# Reshaping a nanobody surface against MinC

The target is the septum site-determining protein MinC from Limosilactobacillus, or possibly one domain of it. In bacteria, MinC helps keep the division septum from forming in the wrong place. The binder is a nanobody, a single antibody domain that reaches its target mostly through three loops, CDR1 to CDR3. Both chains are numbered sequentially from their first residue. Structures and binding verdicts alike were computed, and nothing here was measured.

Target sequence: MKLKDFLETDNFYTLTNSAKLLYLYLNAYKDKDNLVYCSKLIANMTSTTYKEFNELKDNNLIKFDEYSVPVEIVEGCN

Starting nanobody: QVQLQESGGGSVQPGGSLTLSCAASGYDFSAAMLGWFRQAPGKENEGVAAIGLSSRLTTYADSVKGRFTISRDNAKDTVYLRMNSLKPEDTAIYYCASFLYDEDEGFIKTYWGQGTQVTVSS

Predicted complex (target, then binder):
Amino acid sequence: MKLKDFLETDNFYTLTNSAKLLYLYLNAYKDKDNLVYCSKLIANMTSTTYKEFNELKDNNLIKFDEYSVPVEIVEGCN
Amino acid sequence: QVQLQESGGGSVQPGGSLTLSCAASGYDFSAAMLGWFRQAPGKENEGVAAIGLSSRLTTYADSVKGRFTISRDNAKDTVYLRMNSLKPEDTAIYYCASFLYDEDEGFIKTYWGQGTQVTVSS
């Protein structure tokens, strides 16, 4: 899915601003399999915590386990 | 060809110290983010520490904050993990990883070292 089309979806539009920022950063740093291993560094870069990761998980945008890596982006955007 | 080689692992008593090194070759090291990861028997892979392109951009697992320090030396293409006040719970195989943006593919490529064993036992 193209990024501009995703930005207008209900799934993204209704996120908090910090969760939106986190999601966009995760997409920028994903590998070809939609995996992010450096997710804690990205949390530092975005000033987010497990709270925003859980918001994304609860909205089915990522698969996340606080105690392990990687974070998986469900159907990422470009 | 990208290569990452860890060294510095071993056995220590609780309270001891070790410094892990990961020497990189085959790519522009300064353009990569770097991390240390560990896996203990029967456990999932855990991110221990990571460092950005800037050495000031660092993060740590809560379980190691204040005890471990990640650093990078771009002149030597090497990333380090200084581990102090080691605990039995730190026992694991430690892996370095390099995260390099591939402009042609539009994705991060992850390269892993072979791992080095750290054992902390009384």

In the predicted complex, the nanobody covered a patch of the target made from two helical stretches (A28 and Y29, then S39 to M45) and the loops beside them. The patch mixes greasy and aromatic residues, such as Y29, Y37, C38, L41 and M45, with charged ones, such as K30, D31, K32, K40 and D65.

Binder M33, in CDR1, sat against target Y29, C38 and L41. In CDR2, A50 and L57 met L41, with L57 also reaching M45, while T59 lay along K40 and L41. The backbone of T58 hydrogen-bonded to N44. In CDR3, F99 covered Y37 and C38, F107 lay over K30, D31 and K32, and I108 touched Y29 while pairing backbone to backbone with K30. The framework helped too: F37 and W112 rested on Y37, N45 paired with the backbone of V69, and E44 hydrogen-bonded to S68, although it also sat near the like-charged D65.

Each round below tried one replacement, or several at once, on the reference, meaning the best design so far.

## Round 1: G52V, L57I and T59D

For G52V, L57I and T59D together, predicted binding to the target was lower. All three lie in CDR2. V52 gained a firmer contact with target L41, which G52 had only grazed. I57, however, kept only light contact with L41, N44 and M45, where L57 had packed well on L41 and M45. D59 still lay on K40 and L41 and added N44. The weaker hold at position 57 may have mattered, but the round cannot separate the three changes. The starting design remained the reference.

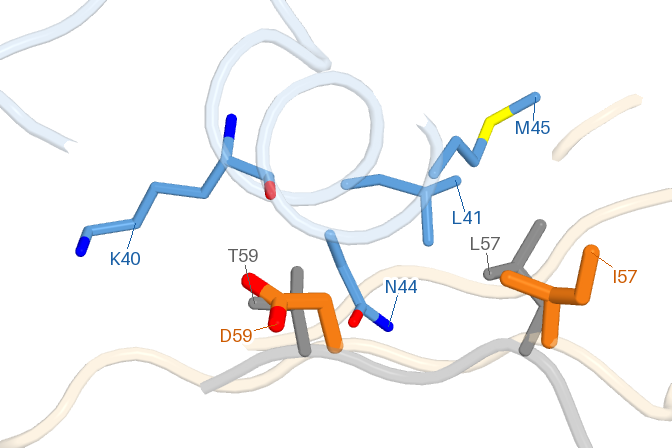
Close-up of T59D and L57I near target residues K40, L41, N44 and M45, with the old side chains in gray, the new ones in orange and the target's residues in blue. Here and below, any dashes link polar atoms that lie close in one sampled model; the description keeps to bonds found in a majority of the models.

## Round 2: F107E

Looking at F107E, the computed binding verdict was unfavorable. F107, in CDR3, had spread over target K30, D31 and K32. E107 still touched D31 and K32 but let go of K30. An acid might seem a natural partner for lysines, yet D31 carries the same negative charge, and the broad aromatic surface was gone. That combination probably explains the loss. The reference kept F107.

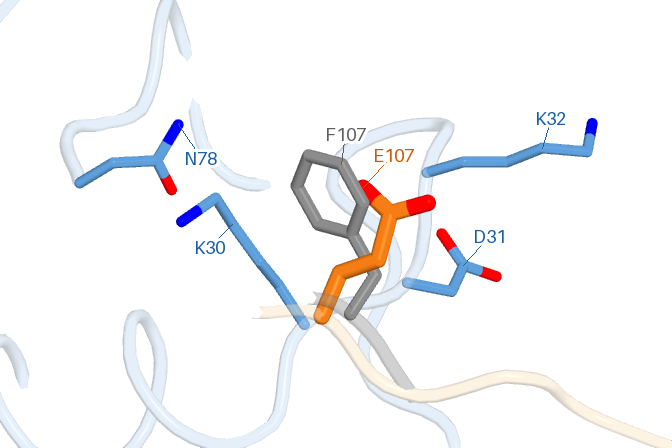
Close-up of F107E near target residues K30, D31, K32 and N78.

## Round 3: L57W

The model said that L57W weakens the interface with the target. L57, in CDR2, had rested on target L41 and M45. W57 kept M45 and picked up N44, but lost L41. Tryptophan is much larger than leucine, so it was probably too bulky to keep the original greasy contact. L57 stayed in the reference.

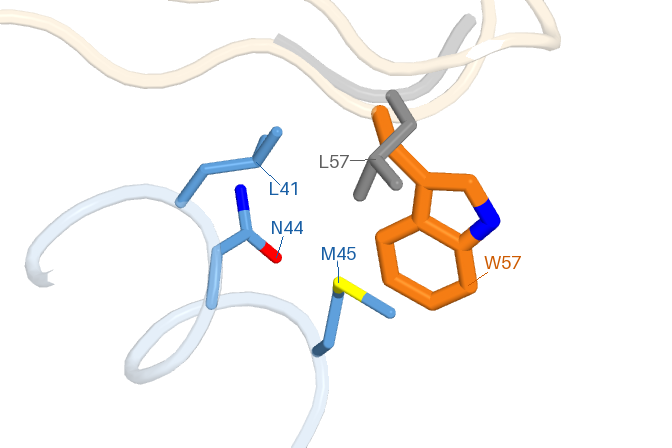
Close-up of L57W near target residues L41, N44 and M45.

## Round 4: T58N

T58N in the binder: predicted to be a better binder than the reference. The contacts do not say why. Position 58, in CDR2, hydrogen-bonded to target N44 through its backbone both before and after, so the new side chain earned no visible contact of its own. Elsewhere, F107 even lost its touch on K30. The cause is best left open. N58 was carried forward, and the design containing it became the new reference.

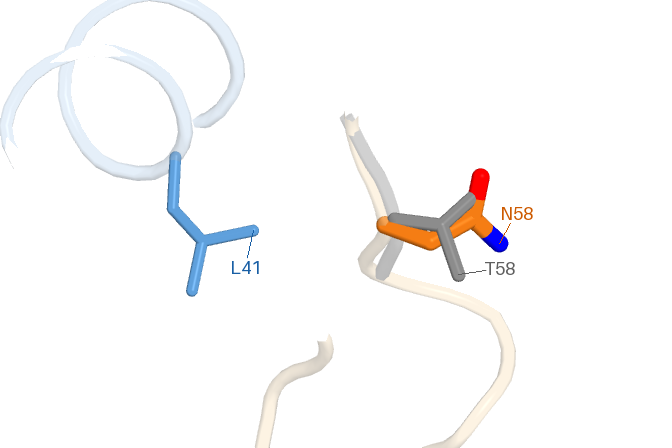
Close-up of T58N near target residue L41.

## Round 5: F99S

My guess, following the predictions, is that F99S weakens binding, and by a large margin. F99, in CDR3, had covered target Y37 and C38. S99 had no lasting contact with the target at all. Small gains nearby, with F107 regaining K30 and T110 meeting Y37, did not make up for it. The likely reason is simple: serine is too small and too polar to replace a greasy ring here. F99 was kept.

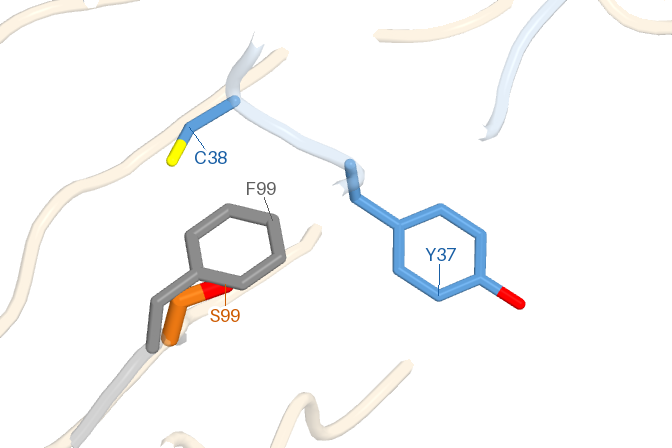
Close-up of F99S near target residues Y37 and C38.

## Round 6: F99Y

Replacement F99Y; predicted standing against the reference: far behind it. This is a subtler test of the same CDR3 position, because tyrosine keeps the ring and adds only a hydroxyl. Y99 still lay on target Y37 and C38, and F107 again reached K30, so the list of contacts shows no damage. The added polar group may be poorly tolerated in this spot, though that is an inference from chemistry alone. F99 stayed.

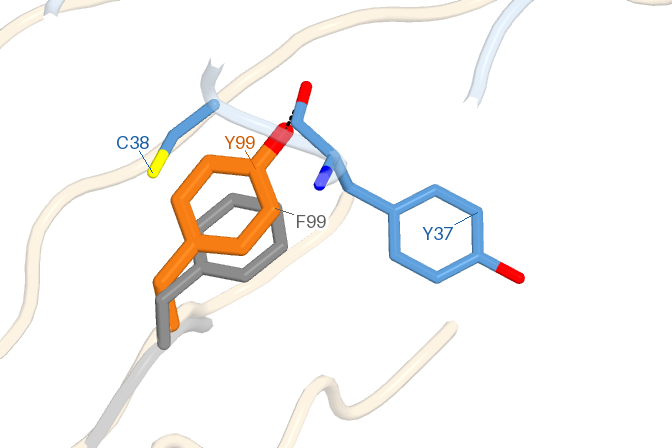
Close-up of F99Y near target residues Y37 and C38.

## Round 7: G52M

For G52M, predicted binding to the target was lower. G52, in CDR2, has no side chain and had only brushed target L41. M52 packed against L41 properly, but its neighbors paid: M33 lost L41, and L57 lost the contact with N44 that it had in this reference. The long side chain probably took space that those residues were already using. G52 was retained.

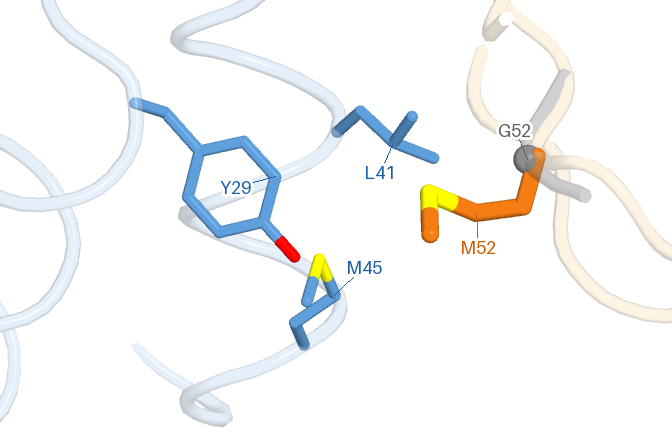
Close-up of G52M near target residues Y29, L41 and M45.

## Round 8: Y101F

Looking at Y101F, the computed binding verdict was neutral. Y101, in CDR3, had no lasting contact with the target, and F101 merely skimmed A28. Removing a hydroxyl that was not touching the target would be expected to change little. With no predicted gain, the reference kept Y101.

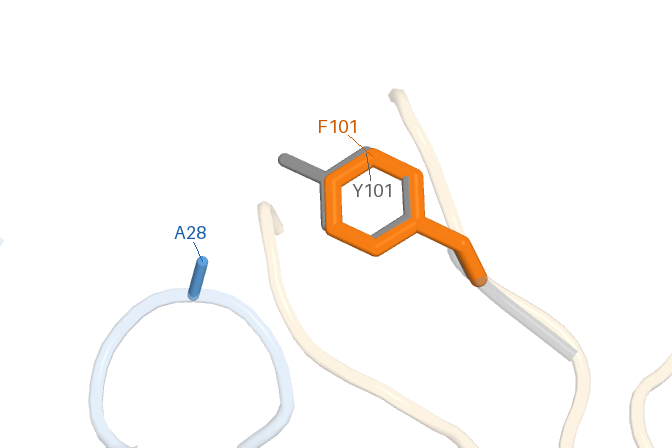
Close-up of Y101F near target residue A28.

## Round 9: L57V

The model said that L57V weakens the interface with the target. In this reference, L57 lay on target L41, N44 and M45. V57 held L41 and M45 but dropped N44. Valine is shorter than leucine, so it probably filled this part of the CDR2 contact less completely. L57 stayed.

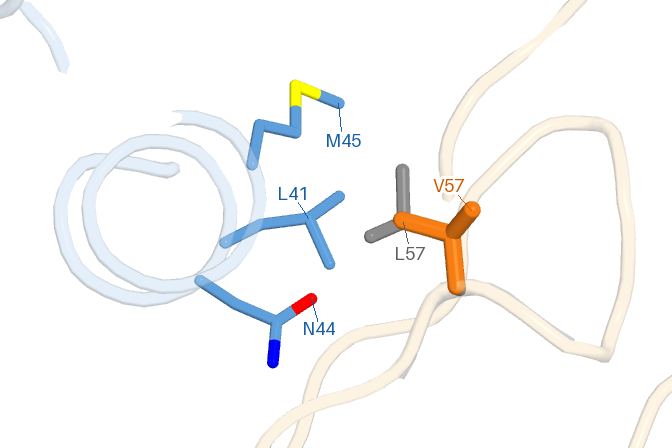
Close-up of L57V near target residues L41, N44 and M45.

## Round 10: M33L, F99V and T110W

M33L, F99V and T110W in the binder: predicted to be a much poorer binder than the reference. Previously, M33 in CDR1 had met target Y29, C38 and L41, F99 in CDR3 had covered Y37 and C38, and T110 in CDR3 had just touched Y37. Afterward, the prediction could not settle where any of the three new side chains sat, so their contacts cannot be compared. Nor can the loss be pinned on one replacement. None was carried forward.

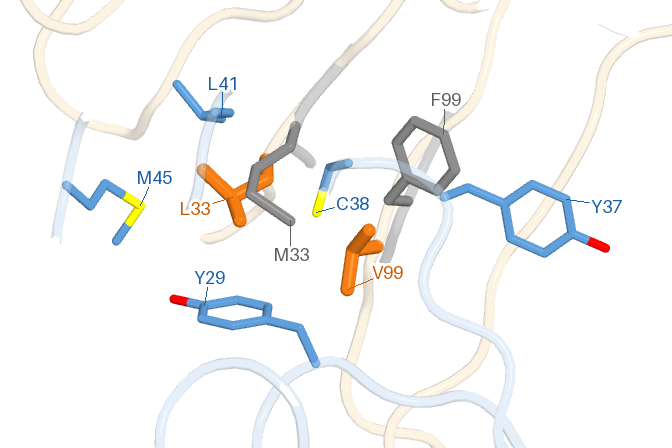
Close-up of M33L and F99V near target residues Y29, Y37, C38, L41 and M45.

## Round 11: M33D

My guess, following the predictions, is that M33D leaves binding unchanged. M33 had touched target Y29, C38 and L41, while D33 kept only L41. Swapping a greasy side chain for a charged one cost contacts without a predicted penalty, which suggests that the interface did not lean heavily on this CDR1 side chain. M33 remained in the reference.

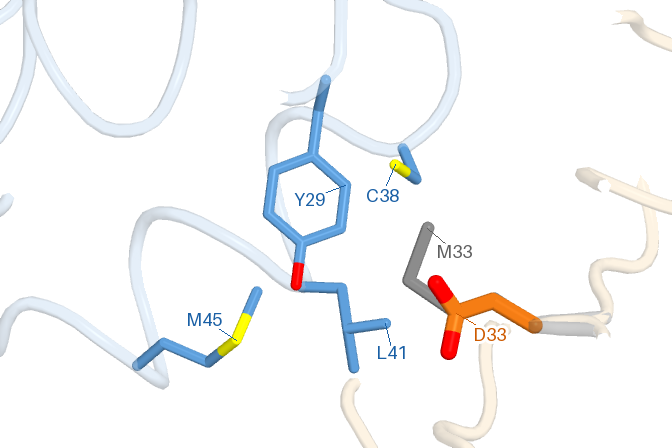
Close-up of M33D near target residues Y29, C38, L41 and M45.

## Round 12: T59A

Replacement T59A; predicted standing against the reference: ahead of it. T59, in CDR2, had lain on target K40 and L41, and A59 lay on the same residues. Nothing in the contacts accounts for the gain. One possibility is that the small, nonpolar alanine suits this position better than a polar side chain that made no hydrogen bond to the target. A59 was carried forward alongside N58, giving a new reference.

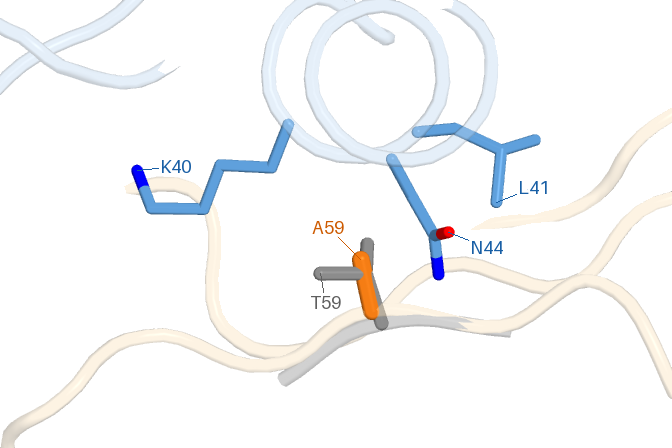
Close-up of T59A near target residues K40, L41 and N44.

## Round 13: I108F

For I108F, predicted binding to the target was steady. I108, in CDR3, had touched target Y29 and paired through its backbone with K30. F108 kept both and added A28, while F107 regained K30. The larger ring evidently fitted, but the extra contact brought no predicted benefit. I108 stayed in the reference for now.

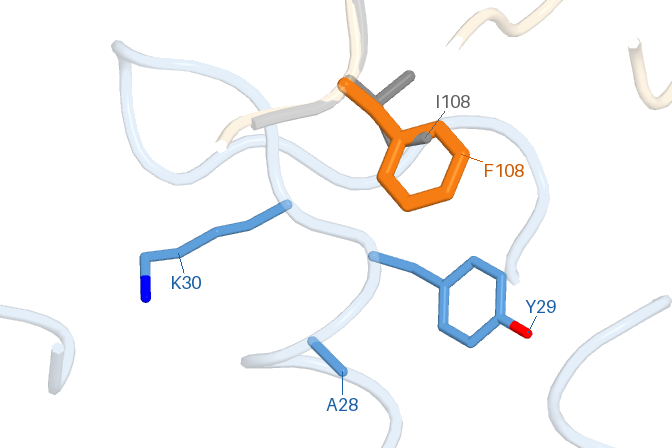
Close-up of I108F near target residues A28, Y29 and K30.

## Round 14: M33N

Looking at M33N, the computed binding verdict was neutral. M33 had lain firmly on target Y29, C38 and L41, whereas N33 only grazed Y29 and L41. The framework contacts shifted as well: F37 lost V69, E44 no longer lay against S68, and N45 lost its backbone pairing with V69. In return, G47 paired with the backbone of S68, and A50 reached C38. These gains and losses may have offset one another. M33 stayed.

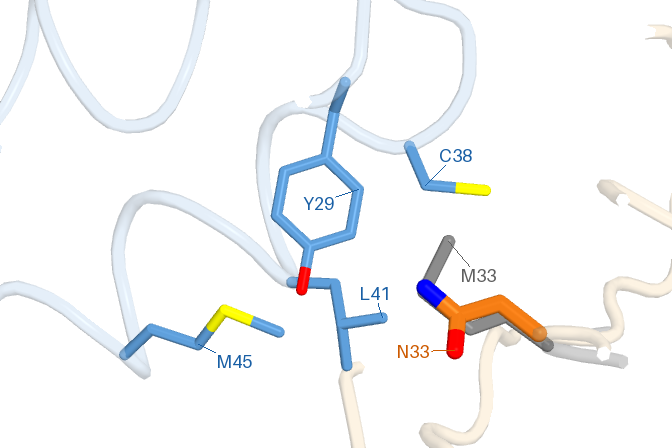
Close-up of M33N near target residues Y29, C38, L41 and M45.

## Round 15: M33I, A50D and I108F

The model said that M33I, A50D and I108F together strengthen the interface with the target. I33 kept target Y29 and L41 but gave up C38. F108 kept Y29 and the backbone pairing with K30. The clearest change was in CDR2, where A50 had only touched L41: the side chain of D50 now hydrogen-bonded to the backbone of K40 and L41 and also lay on C38. Nearby, A61 gained K40 while A59 lost L41. The new hydrogen bonds are a plausible source of the gain, but the round does not isolate them. All three replacements were carried forward into a new reference.

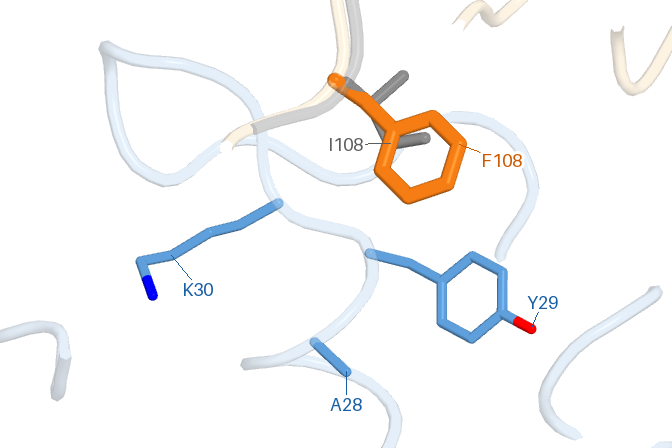
Close-up of I108F near target residues A28, Y29 and K30.

## Round 16: G52T

G52T in the binder: predicted to be a poorer binder than the reference. T52 packed on target L41, which G52 had barely met, but D50 lost its hydrogen bond to the backbone of K40. Even a modest side chain at position 52 probably crowds this part of CDR2. G52 was kept.

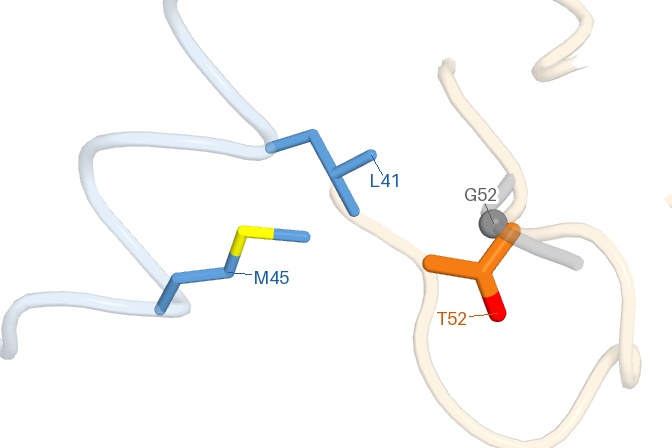
Close-up of G52T near target residues L41 and M45.

## Round 17: I33P

My guess, following the predictions, is that I33P weakens binding. I33 had touched target Y29 and L41, but P33 kept only L41, and A61 lost K40. Proline also restricts the backbone, which may have disturbed CDR1. I33 stayed.

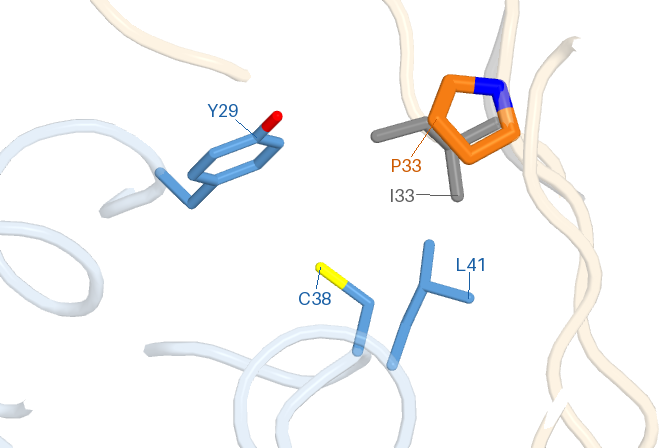
Close-up of I33P near target residues Y29, C38 and L41.

## The finished design

The best design was the one from round 15, carrying M33I, A50D, T58N, T59A and I108F. It was predicted to bind far better than the starting nanobody, and its modelled interface was a confident one.

Final nanobody: QVQLQESGGGSVQPGGSLTLSCAASGYDFSAAILGWFRQAPGKENEGVADIGLSSRLNAYADSVKGRFTISRDNAKDTVYLRMNSLKPEDTAIYYCASFLYDEDEGFFKTYWGQGTQVTVSS

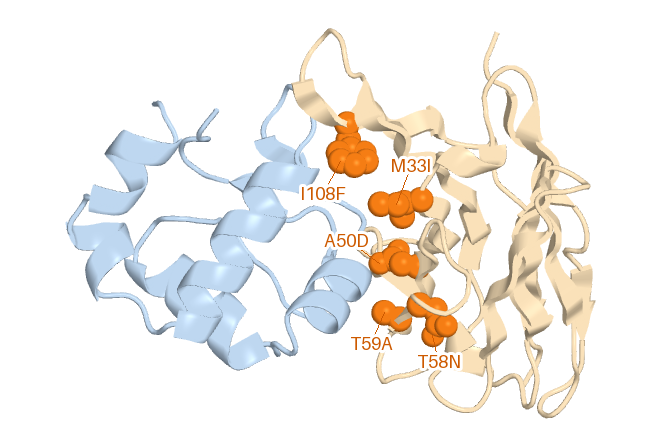
The whole final complex, with the target in pale blue, the binder in pale orange and the side chains that differ from the start as orange spheres.

## What this target wants from a binder

The predictions favor a greasy, aromatic anchor on target Y37 and C38. Binder F99 fills that role, and both serine and tyrosine there were predicted to be far worse, so a plain phenylalanine is the safest choice. F107 should also stay aromatic over the loop from K30 to K32, where an acid was predicted to do worse.

In CDR2, leucine at position 57 looks well sized for L41 and M45: tryptophan and valine each lowered predicted binding, and isoleucine did no better within a losing set. Position 52 is best left as glycine. Valine, methionine and threonine all gained contact with L41, yet every design carrying one was predicted to be worse, although valine was tried only in company. More contact is not always better binding.

Alanine is favored at position 59 and asparagine at position 58, though the contacts explain neither. Aspartate at position 50 is promising because it can hydrogen-bond to the exposed backbone of K40 and L41, but it was never tested alone. Position 33 is tolerant, accepting aspartate or asparagine without predicted loss, though proline is best avoided. At position 108, isoleucine and phenylalanine looked interchangeable when swapped alone.